# Antibody Design Against a Bacterial Cold Shock Protein

The target is a bacterial cold shock protein of the CspA family.

Target sequence: MVKGSVKNWNADRGYGFIISDEGDDIFVNANDLHISLQKRGLREGDRVKFDIKTDMKGDRAVNVRLDV

Starting antibody Fv, with heavy chain (HC) and light chain (LC) each numbered sequentially: VH: QVQLQQSGPGLVKPSQTLSLTCAISGDSISTKGALWNWIRQSPSRGLEWLGRISYNGEWSNDYALSVKSRITINPDTSKNQFSLQLNSVTPEDTAVYYCARIGFDEDLLRSIWGQGTLVTVSS VL: DIQMTQSPSSLSASVGDRVTITCRASQTIDDDLAWYQQKPGKAPKLLIYAADKLQSGVPSRFSGSGSGTDFTLTISSLQPEDFATYYCQQYENLFTFGQGTKVEIK

This is the structural model for those sequences.
Amino acid sequence: MVKGSVKNWNADRGYGFIISDEGDDIFVNANDLHISLQKRGLREGDRVKFDIKTDMKGDRAVNVRLDV
Amino acid sequence: QVQLQQSGPGLVKPSQTLSLTCAISGDSISTKGALWNWIRQSPSRGLEWLGRISYNGEWSNDYALSVKSRITINPDTSKNQFSLQLNSVTPEDTAVYYCARIGFDEDLLRSIWGQGTLVTVSS
Amino acid sequence: DIQMTQSPSSLSASVGDRVTITCRASQTIDDDLAWYQQKPGKAPKLLIYAADKLQSGVPSRFSGSGSGTDFTLTISSLQPEDFATYYCQQYENLFTFGQGTKVEIK
């Protein structure tokens, strides 16, 4: 499980980016948020933990939840 | 206050399709991030999650592996309802069926269940 | 598929006893665990979510603990209305319920 901070979040479009603690810029889609965030969504500056999924389009954050 | 009201037949013959409906009042089925579930319960299997639907700009379904080949859950936004269809039933599908909104979001109610419907599969 | 195993399957206890029920996940689920109480003829009622967070309206004698794979529900002083079956449920990946623990009051 990787940790990071939300760089930006577009609530209307349902996507954004996370800067991992190791410095990587990682895409996140609203459909890949943990059940605790499905309505809340993400907010810029949120501390998060997540897994990385690799598919044909590259890496993305999945199972994204708050790191409190 | 959100409430779930189930309807559908309580007796189904083997090989037929089990069909139930869950009506939602006090909230919209299209509430972003809400998870609308079907769960069943029998003495032999206990509580068994069957599947869910949710809306987040588009509809998504998740189904339990054990029933994925036979199950369909559909929304009906005009009636504020969602349905369960389970094909090719056997007596092992005899159970009390529940619809439920089950989520753990900070901004949503976490557990709201329908009244339950006993469905008996018998020849 | 994440399997949830509860222990014990049933127990008998007296009013006032401390009751402990355990739940084990087949793989880590972090703290994505809920506990439910179910009385005969009723739908399950949520008691605990996120392993240790008490749902609104639930008496404080109920508590949860654990993370990863091993989780515990504790009733600090069993009351007559606590006669029920208790279920754990993981929500890390889809949903899976444990098989239940029936609590009988002597």
């Amino acid at each position: 499980m990787v940790k990071g901070s939300v760089k930006n979040w577009n609530a209307d479009r349902g996507y954004g980016f996370i800067i991992s603690d190791e410095g990587d810029d990682i895409f996140v889609n609203a459909n890949d948020l943990h059940i605790s965030l499905q309505k809340r969504g993400l907010r810029e500056g949120d501390r998060v933990k997540f897994d990385i999924k690799t598919d044909m389009k590259g890496d993305r954050a999945v199972n994204v939840r708050l790191d409190v | 206050q959100v409430q779930l009201q189930q309807s559908g037949p309580g007796l189904v013959k083997p090989s037929q399709t089990l069909s139930l409906t869950c009506a939602i009042s006090g909230d919209s089925i299209s509430t972003k991030g809400a998870l609308w579930n079907w769960i069943r319960q029998s003495p032999s299997r206990g509580l068994e999650w069957l599947g869910r639907i949710s809306y987040n700009g588009e509809w998504s379904n998740d189904y339990a592996l054990s029933v994925k080949s036979r199950i369909t859950i559909n929304p009906d936004t005009s009636k504020n309802q969602f349905s369960l269809q389970l094909n090719s039933v056997t007596p092992e599908d005899t159970a009390v069926y529940y619809c439920a909104r089950i989520g753990f979001d900070e901004d949503l109610l976490r557990s709201i269940w329908g009244q339950g419907t006993l469905v008996t599969v018998s020849s | 598929d994440i399997q949830m195993t509860q222990s014990p399957s049933s127990l008998s206890a007296s009013v006032g006893d401390r009751v402990t029920i355990t739940c084990r996940a087949s793989q880590t689920i972090d703290d994505d665990l809920a506990w439910y109480q179910q009385k005969p003829g009723k739908a399950p009622k949520l008691l605990i979510y996120a392993a240790d967070k008490l749902q609104s309206g639930v008496p404080s004698r109920f508590s949860g603990s654990g993370s990863g794979t091993d989780f515990t529900l504790t009733i600090s002083s069993l009351q007559p209305e606590d006669f029920a079956t208790y279920y754990c449920q993981q929500y890390e990946n889809l949903f899976t319920f444990g098989q239940g623990t029936k609590v009988e009051i002597k």

All structures and binding changes here come from a computational model, not from measurement.

## The heavy chain's first and third loops

Round 1 mutates HC Lys32 to Gln in CDR-H1 and HC Asp105 to Arg in CDR-H3. The starting antibody cannot be placed reliably on the target, so neither old residue has known partners. What the pair does, basically, is reduce predicted binding. The variant's placement is also uncertain, leaving no contacts to explain the loss, and the starting design remains the current lead.

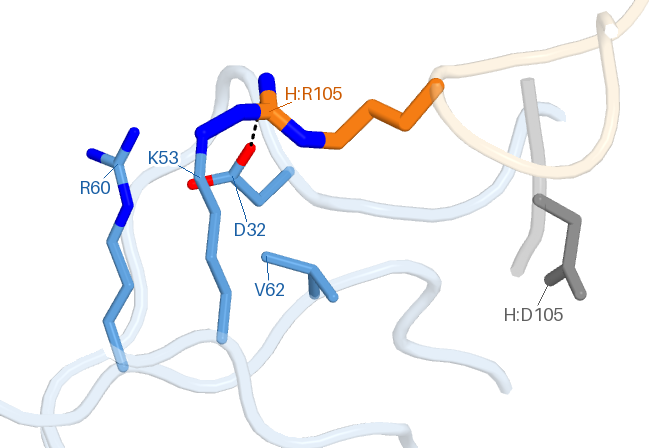
HC Asp105 to Arg, with the old binder overlaid on the new pose, showing the old side chain in gray, the new in orange, and target Asp32, Lys53, Arg60 and Val62 in blue. Here and below, any dashes link polar atoms that lie close in one sampled model; only those that persist from model to model count as bonds in the text.

Round 2 changes HC Asp105 to Glu, again with no known contacts to start from. The predicted effect is unfavorable for binding, and Asp stays. Glu keeps the negative charge on a longer side chain, but without a dependable structure the cause is unclear.

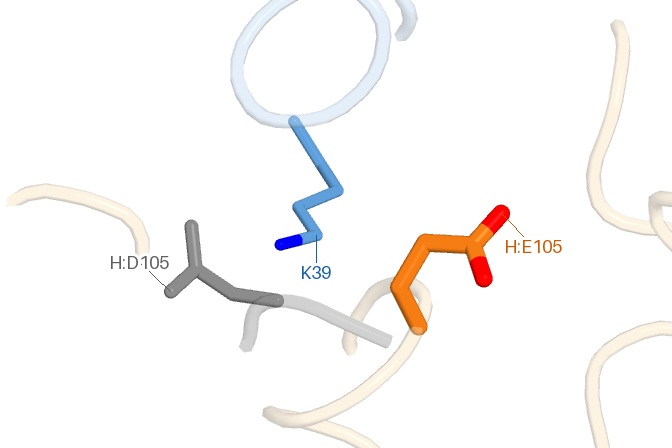
HC Asp105 to Glu near target Lys39, with the old binder overlaid on the new pose.

Round 3 combines HC Leu35 to Asn in CDR-H1 with HC Ile102 to Phe in CDR-H3, both at sites with no assigned partners. With these mutations, the antibody is predicted to bind far more strongly, and it becomes the current lead. A credible pose now emerges: HC Asn35 hydrogen-bonds to target Gln38, and HC Phe102 grazes target Ile35. An amide can pair with glutamine as leucine cannot, which may help set the orientation, but neither mutation is tested alone.

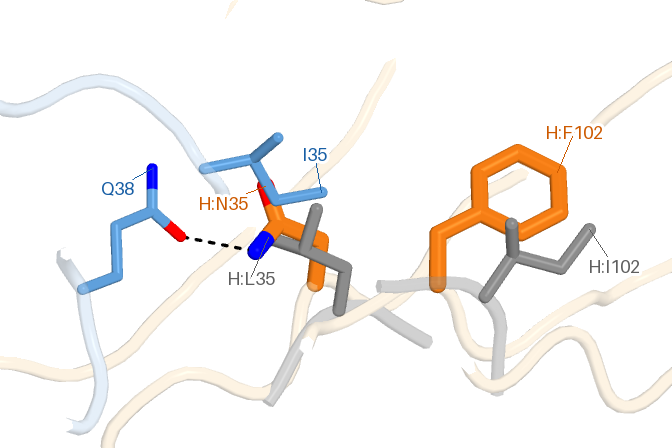
HC Leu35 to Asn and HC Ile102 to Phe, with target Ile35 and Gln38.

## Around target Ile35 and Asn31

Round 4 makes HC Phe104 to Tyr in CDR-H3 and LC Glu92 to Thr in CDR-L3. The Phe ring rests against target Ile35 and Ser36, while the Glu forms a salt bridge with target Arg65 and lies near the like-charged target Asp51. Looking at this pair, the computed verdict is strongly unfavorable, and both are dropped. The model no longer settles on a pose. A hydroxyl at a nonpolar contact could be responsible, as could the lost salt bridge.

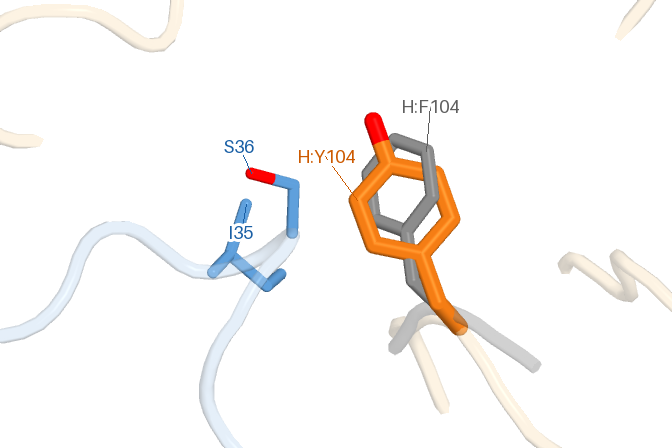
HC Phe104 to Tyr beside target Ile35 and Ser36, overlaid on the earlier pose.

Round 5 pairs HC Asn35 to Phe with HC Asp105 to Gln. The Asn hydrogen-bonds to target Gln38, and the Asp forms a salt bridge with target Lys39. Per the model, the pair severely impairs recognition of the target, so the current lead stands. The placement becomes unreliable. Phe cannot make the amide's hydrogen bond and Gln has no charge, so either loss may contribute.

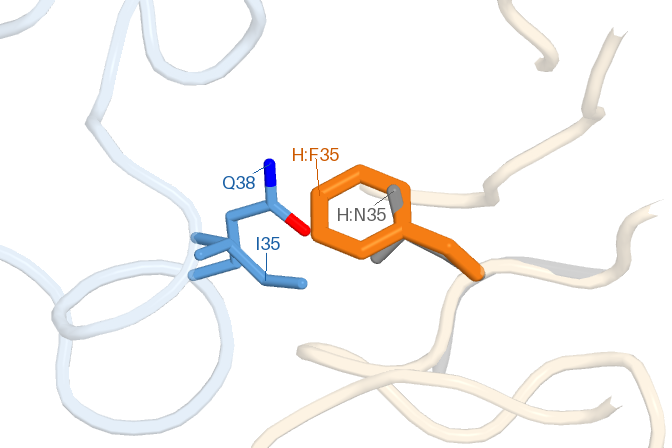
HC Asn35 to Phe beside target Ile35 and Gln38, overlaid on the earlier pose.

Round 6 changes HC Ser54 to Phe in CDR-H2, where the serine has no lasting contact with the target. If this mutation is made, the antibody is expected to bind better, and it joins the current lead. The ring lies against target Asn31, and HC Asn56 and HC Ser60 gain hydrogen bonds to that same residue. The larger side chain probably fills a gap and helps its polar neighbors engage.

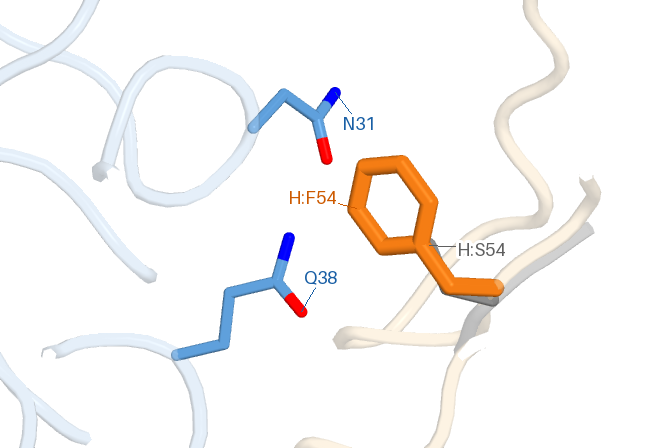
HC Ser54 to Phe, with target Asn31 and Gln38.

Round 7 mutates HC Phe104 to Gln, replacing the ring that meets target Ile35 and Ser36. What this does, in the model, is sharply reduce binding, and Phe stays. No trustworthy pose remains. A flexible polar side chain is probably a poor substitute for a broad hydrophobic face against isoleucine.

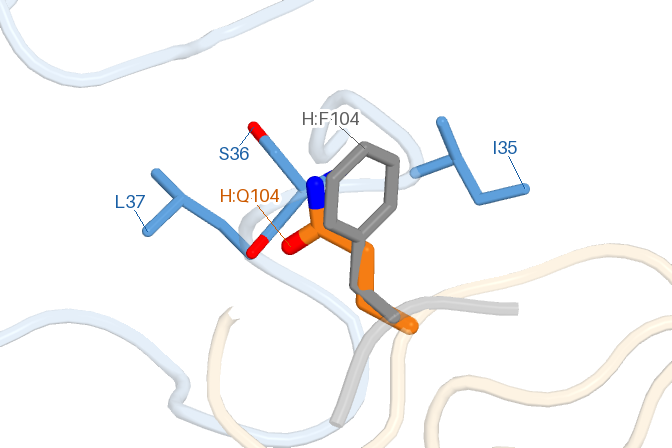
HC Phe104 to Gln near target Ile35, Ser36 and Leu37, overlaid on the earlier pose.

Round 8 combines HC Arg52 to Leu in CDR-H2 with HC Asp105 to Tyr. The Arg only brushes target Gln38, while the Asp pairs with target Lys39. The computed effect is highly unfavorable for binding, and neither is kept. The binding orientation is again uncertain. Losing the salt bridge is a plausible cause, though the Arg may matter more than its light contact suggests.

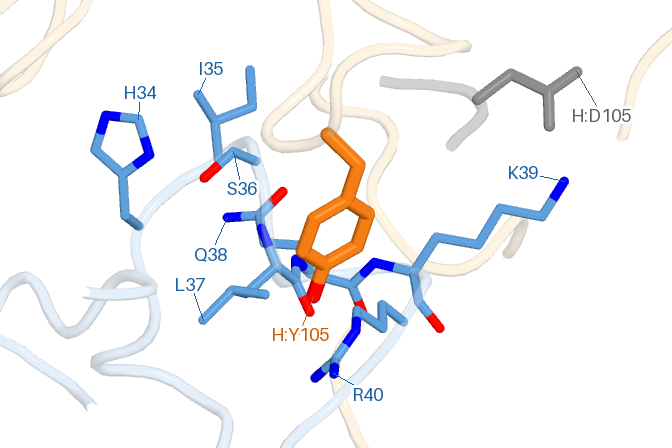
HC Asp105 to Tyr alongside target His34 through Arg40, overlaid on the earlier pose.

Round 9 tries HC Phe104 to His, at the contact with target Ile35 and Ser36. So mutated, the antibody is predicted to bind far less strongly, and the current lead is unchanged. The model cannot place this variant with confidence. His is aromatic but smaller and more polar, so a ring alone seems insufficient. A preference for a fully nonpolar ring also fits the Gln and Tyr variants.

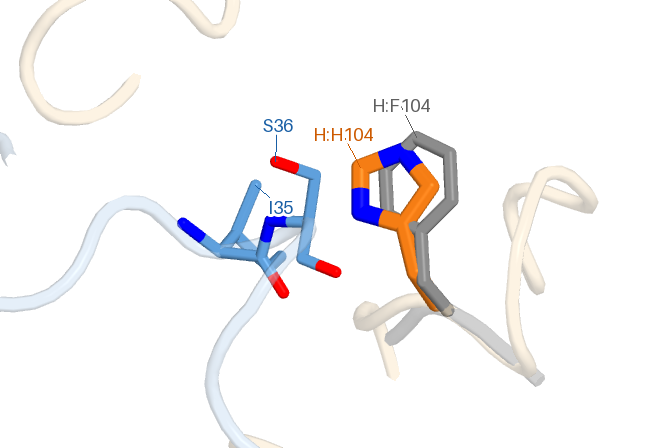
HC Phe104 to His beside target Ile35 and Ser36, overlaid on the earlier pose.

## The heavy-chain rim

Round 10 makes HC Gly57 to Val in CDR-H2 and HC Glu106 to Asp in CDR-H3. The Gly has no persistent partner, and the Glu skims target Ser36. For this pair, the predicted binding verdict is favorable, and both carry forward. HC Val57 now leans against target Arg13, HC Asp106 still skims target Ser36, and HC Asn56 loses its hydrogen bond to target Asn31. Valine may exploit the nonpolar stretch of the arginine side chain, although the two mutations' contributions cannot be separated.

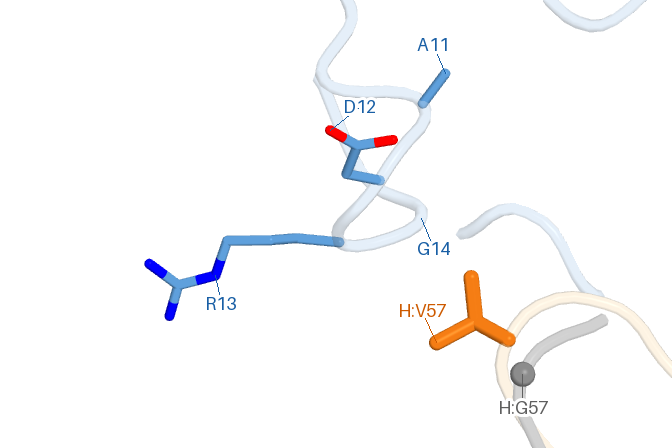
HC Gly57 to Val, with target Ala11, Asp12, Arg13 and Gly14.

Round 11 changes HC Lys32 to Ile and, in CDR-H3, HC Arg110 to Ile. The Lys lightly touches target Gln38 and Lys39, and the Arg has no regular target contact. Per the model, the pair probably enhances recognition, and both enter the current lead. HC Ile32 keeps the same faint contacts, while packing is lost between HC Asn35 and target Ile35 and between LC Tyr91 and target His34. These contacts do not explain the gain, though removing positive charge near target Lys39 might ease repulsion.

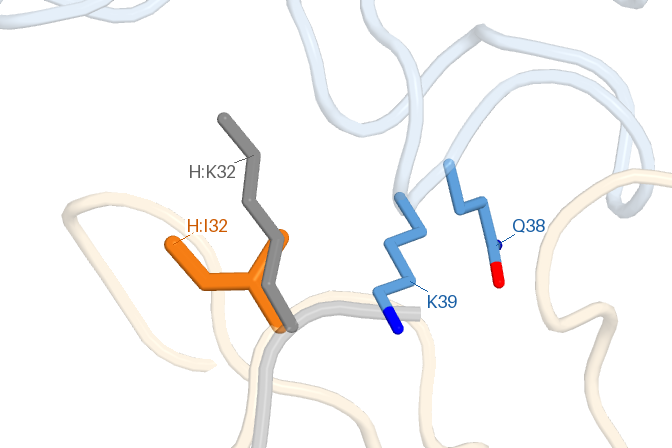
HC Lys32 to Ile, with target Gln38 and Lys39.

Round 12 mutates HC Glu58 to Gln, at a CDR-H2 position with no stable target contact. If this change is made, the antibody is expected to bind about equally well, so Glu stays. The Gln just reaches target Asn31, and LC Tyr91 regains its packing with target His34. The charge at this position apparently matters little.

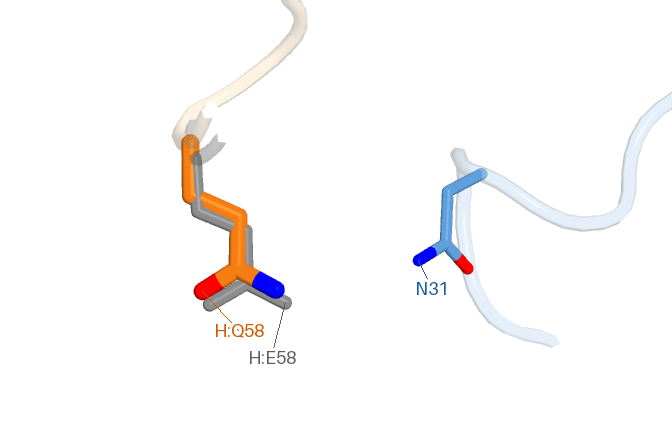
HC Glu58 to Gln, with target Asn31.

## Around target Lys49, Arg65 and Lys39

Round 13 changes LC Asp30 to Glu in CDR-L1, where the Asp forms salt bridges with target Lys49 and Arg65. What this does, basically, is leave predicted binding about as it was, and it is not adopted. Glu makes the same bridges, probably because the long, flexible basic partners accommodate either acid.

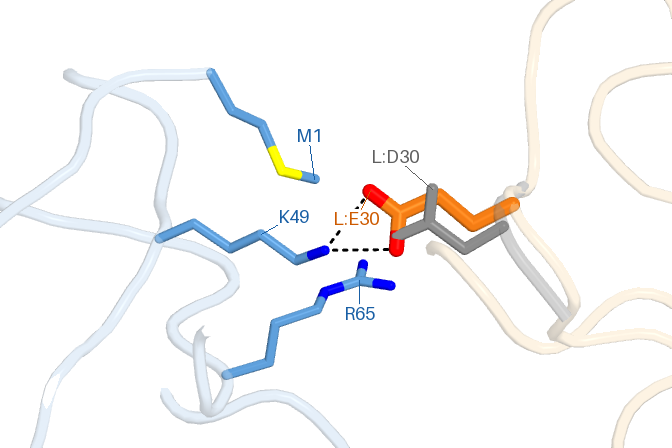
LC Asp30 to Glu, with target Met1, Lys49 and Arg65.

Round 14 mutates HC Asp105 to Phe, replacing the salt-bridge partner of target Lys39. The modelled effect is unfavorable for binding, and Asp is retained. The ring lies along the lysine, but this packing apparently does not repay the lost charge pairing. Size may count too, since Glu also fares worse, albeit in the poorly placed starting design.

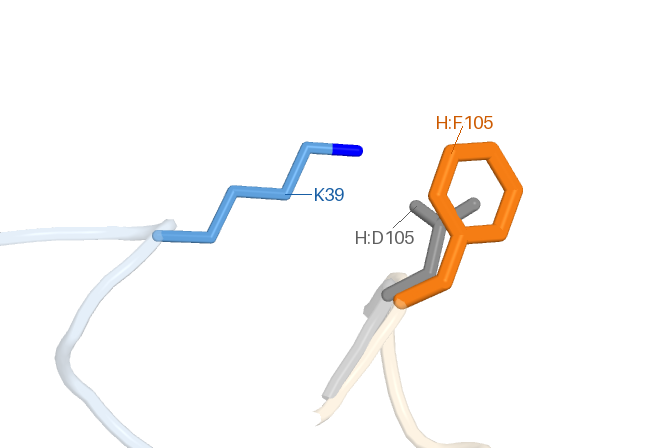
HC Asp105 to Phe, with target Lys39.

Round 15 makes HC Gly33 to Lys in CDR-H1, where the Gly has only glancing contact with target Gln38 and Lys39. With this mutation, the antibody is predicted to bind far less strongly, and Gly stays. The new side chain presses against target Lys39, and HC Val57 loses its contact with target Arg13. Elsewhere, LC Asp31 gains a salt bridge with target Arg65, and LC Tyr91 regains its packing with target His34. Crowding and repulsion between the lysines probably outweigh those additions.

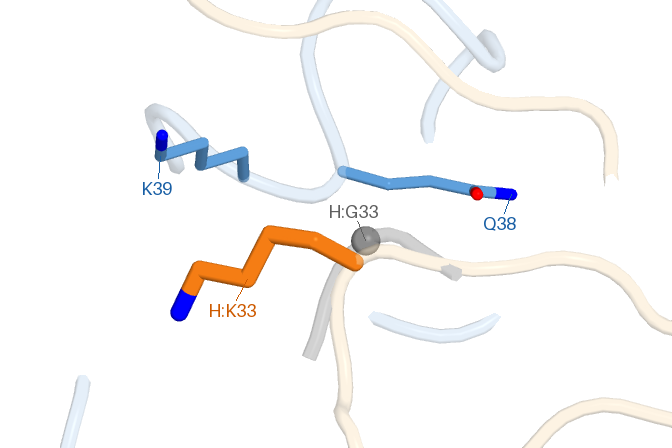
HC Gly33 to Lys, with target Gln38 and Lys39.

## The whole interface

The best design overall comes from round 11, with a confidently modelled interface and far better predicted binding than the start. Its mutations all lie in the HC: Lys32 to Ile, Leu35 to Asn, Ser54 to Phe, Gly57 to Val, Ile102 to Phe, Glu106 to Asp and Arg110 to Ile.

Final sequence: VH: QVQLQQSGPGLVKPSQTLSLTCAISGDSISTIGANWNWIRQSPSRGLEWLGRIFYNVEWSNDYALSVKSRITINPDTSKNQFSLQLNSVTPEDTAVYYCARFGFDDDLLISIWGQGTLVTVSS VL: DIQMTQSPSSLSASVGDRVTITCRASQTIDDDLAWYQQKPGKAPKLLIYAADKLQSGVPSRFSGSGSGTDFTLTISSLQPEDFATYYCQQYENLFTFGQGTKVEIK

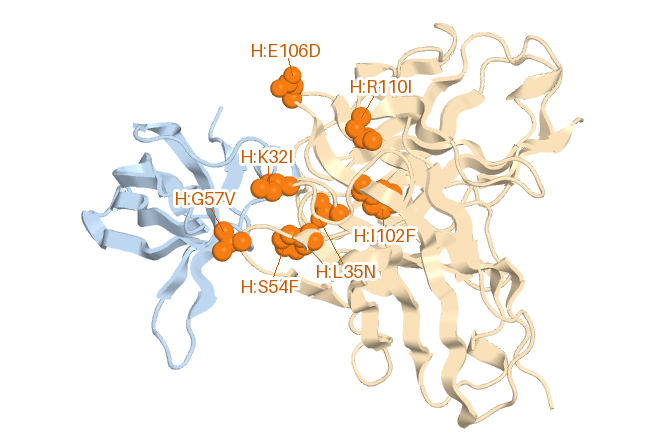
The final complex, with the target in pale blue, the binder in pale orange, and side chains that differ from the start as orange spheres.

The predictions favor aromatic packing around target Ile35, supplied by HC Phe104, LC Tyr91 and LC Phe95, with the clearest evidence for a nonpolar ring at HC 104. Beside this patch, the amide of HC Asn35 hydrogen-bonds to target Gln38. In CDR-H2, they favor Phe over Ser at HC 54 against target Asn31, which also hydrogen-bonds to HC Ser60, while HC Asn56 meets target Ala30 and HC Val57 meets target Arg13.

They also favor acids opposite the target's other basic contact residues. HC Asp105 pairs with target Lys39, and either Asp or Glu at LC 30 bridges target Lys49 and Arg65. LC Asp32 and LC Glu92 engage that same arginine and hydrogen-bond to target His34 and Asn63, respectively.

The changes to avoid, by these predictions, are polar replacements for HC Phe104, substitutions of HC Asp105, and a long, positively charged side chain at HC 33 beside target Lys39.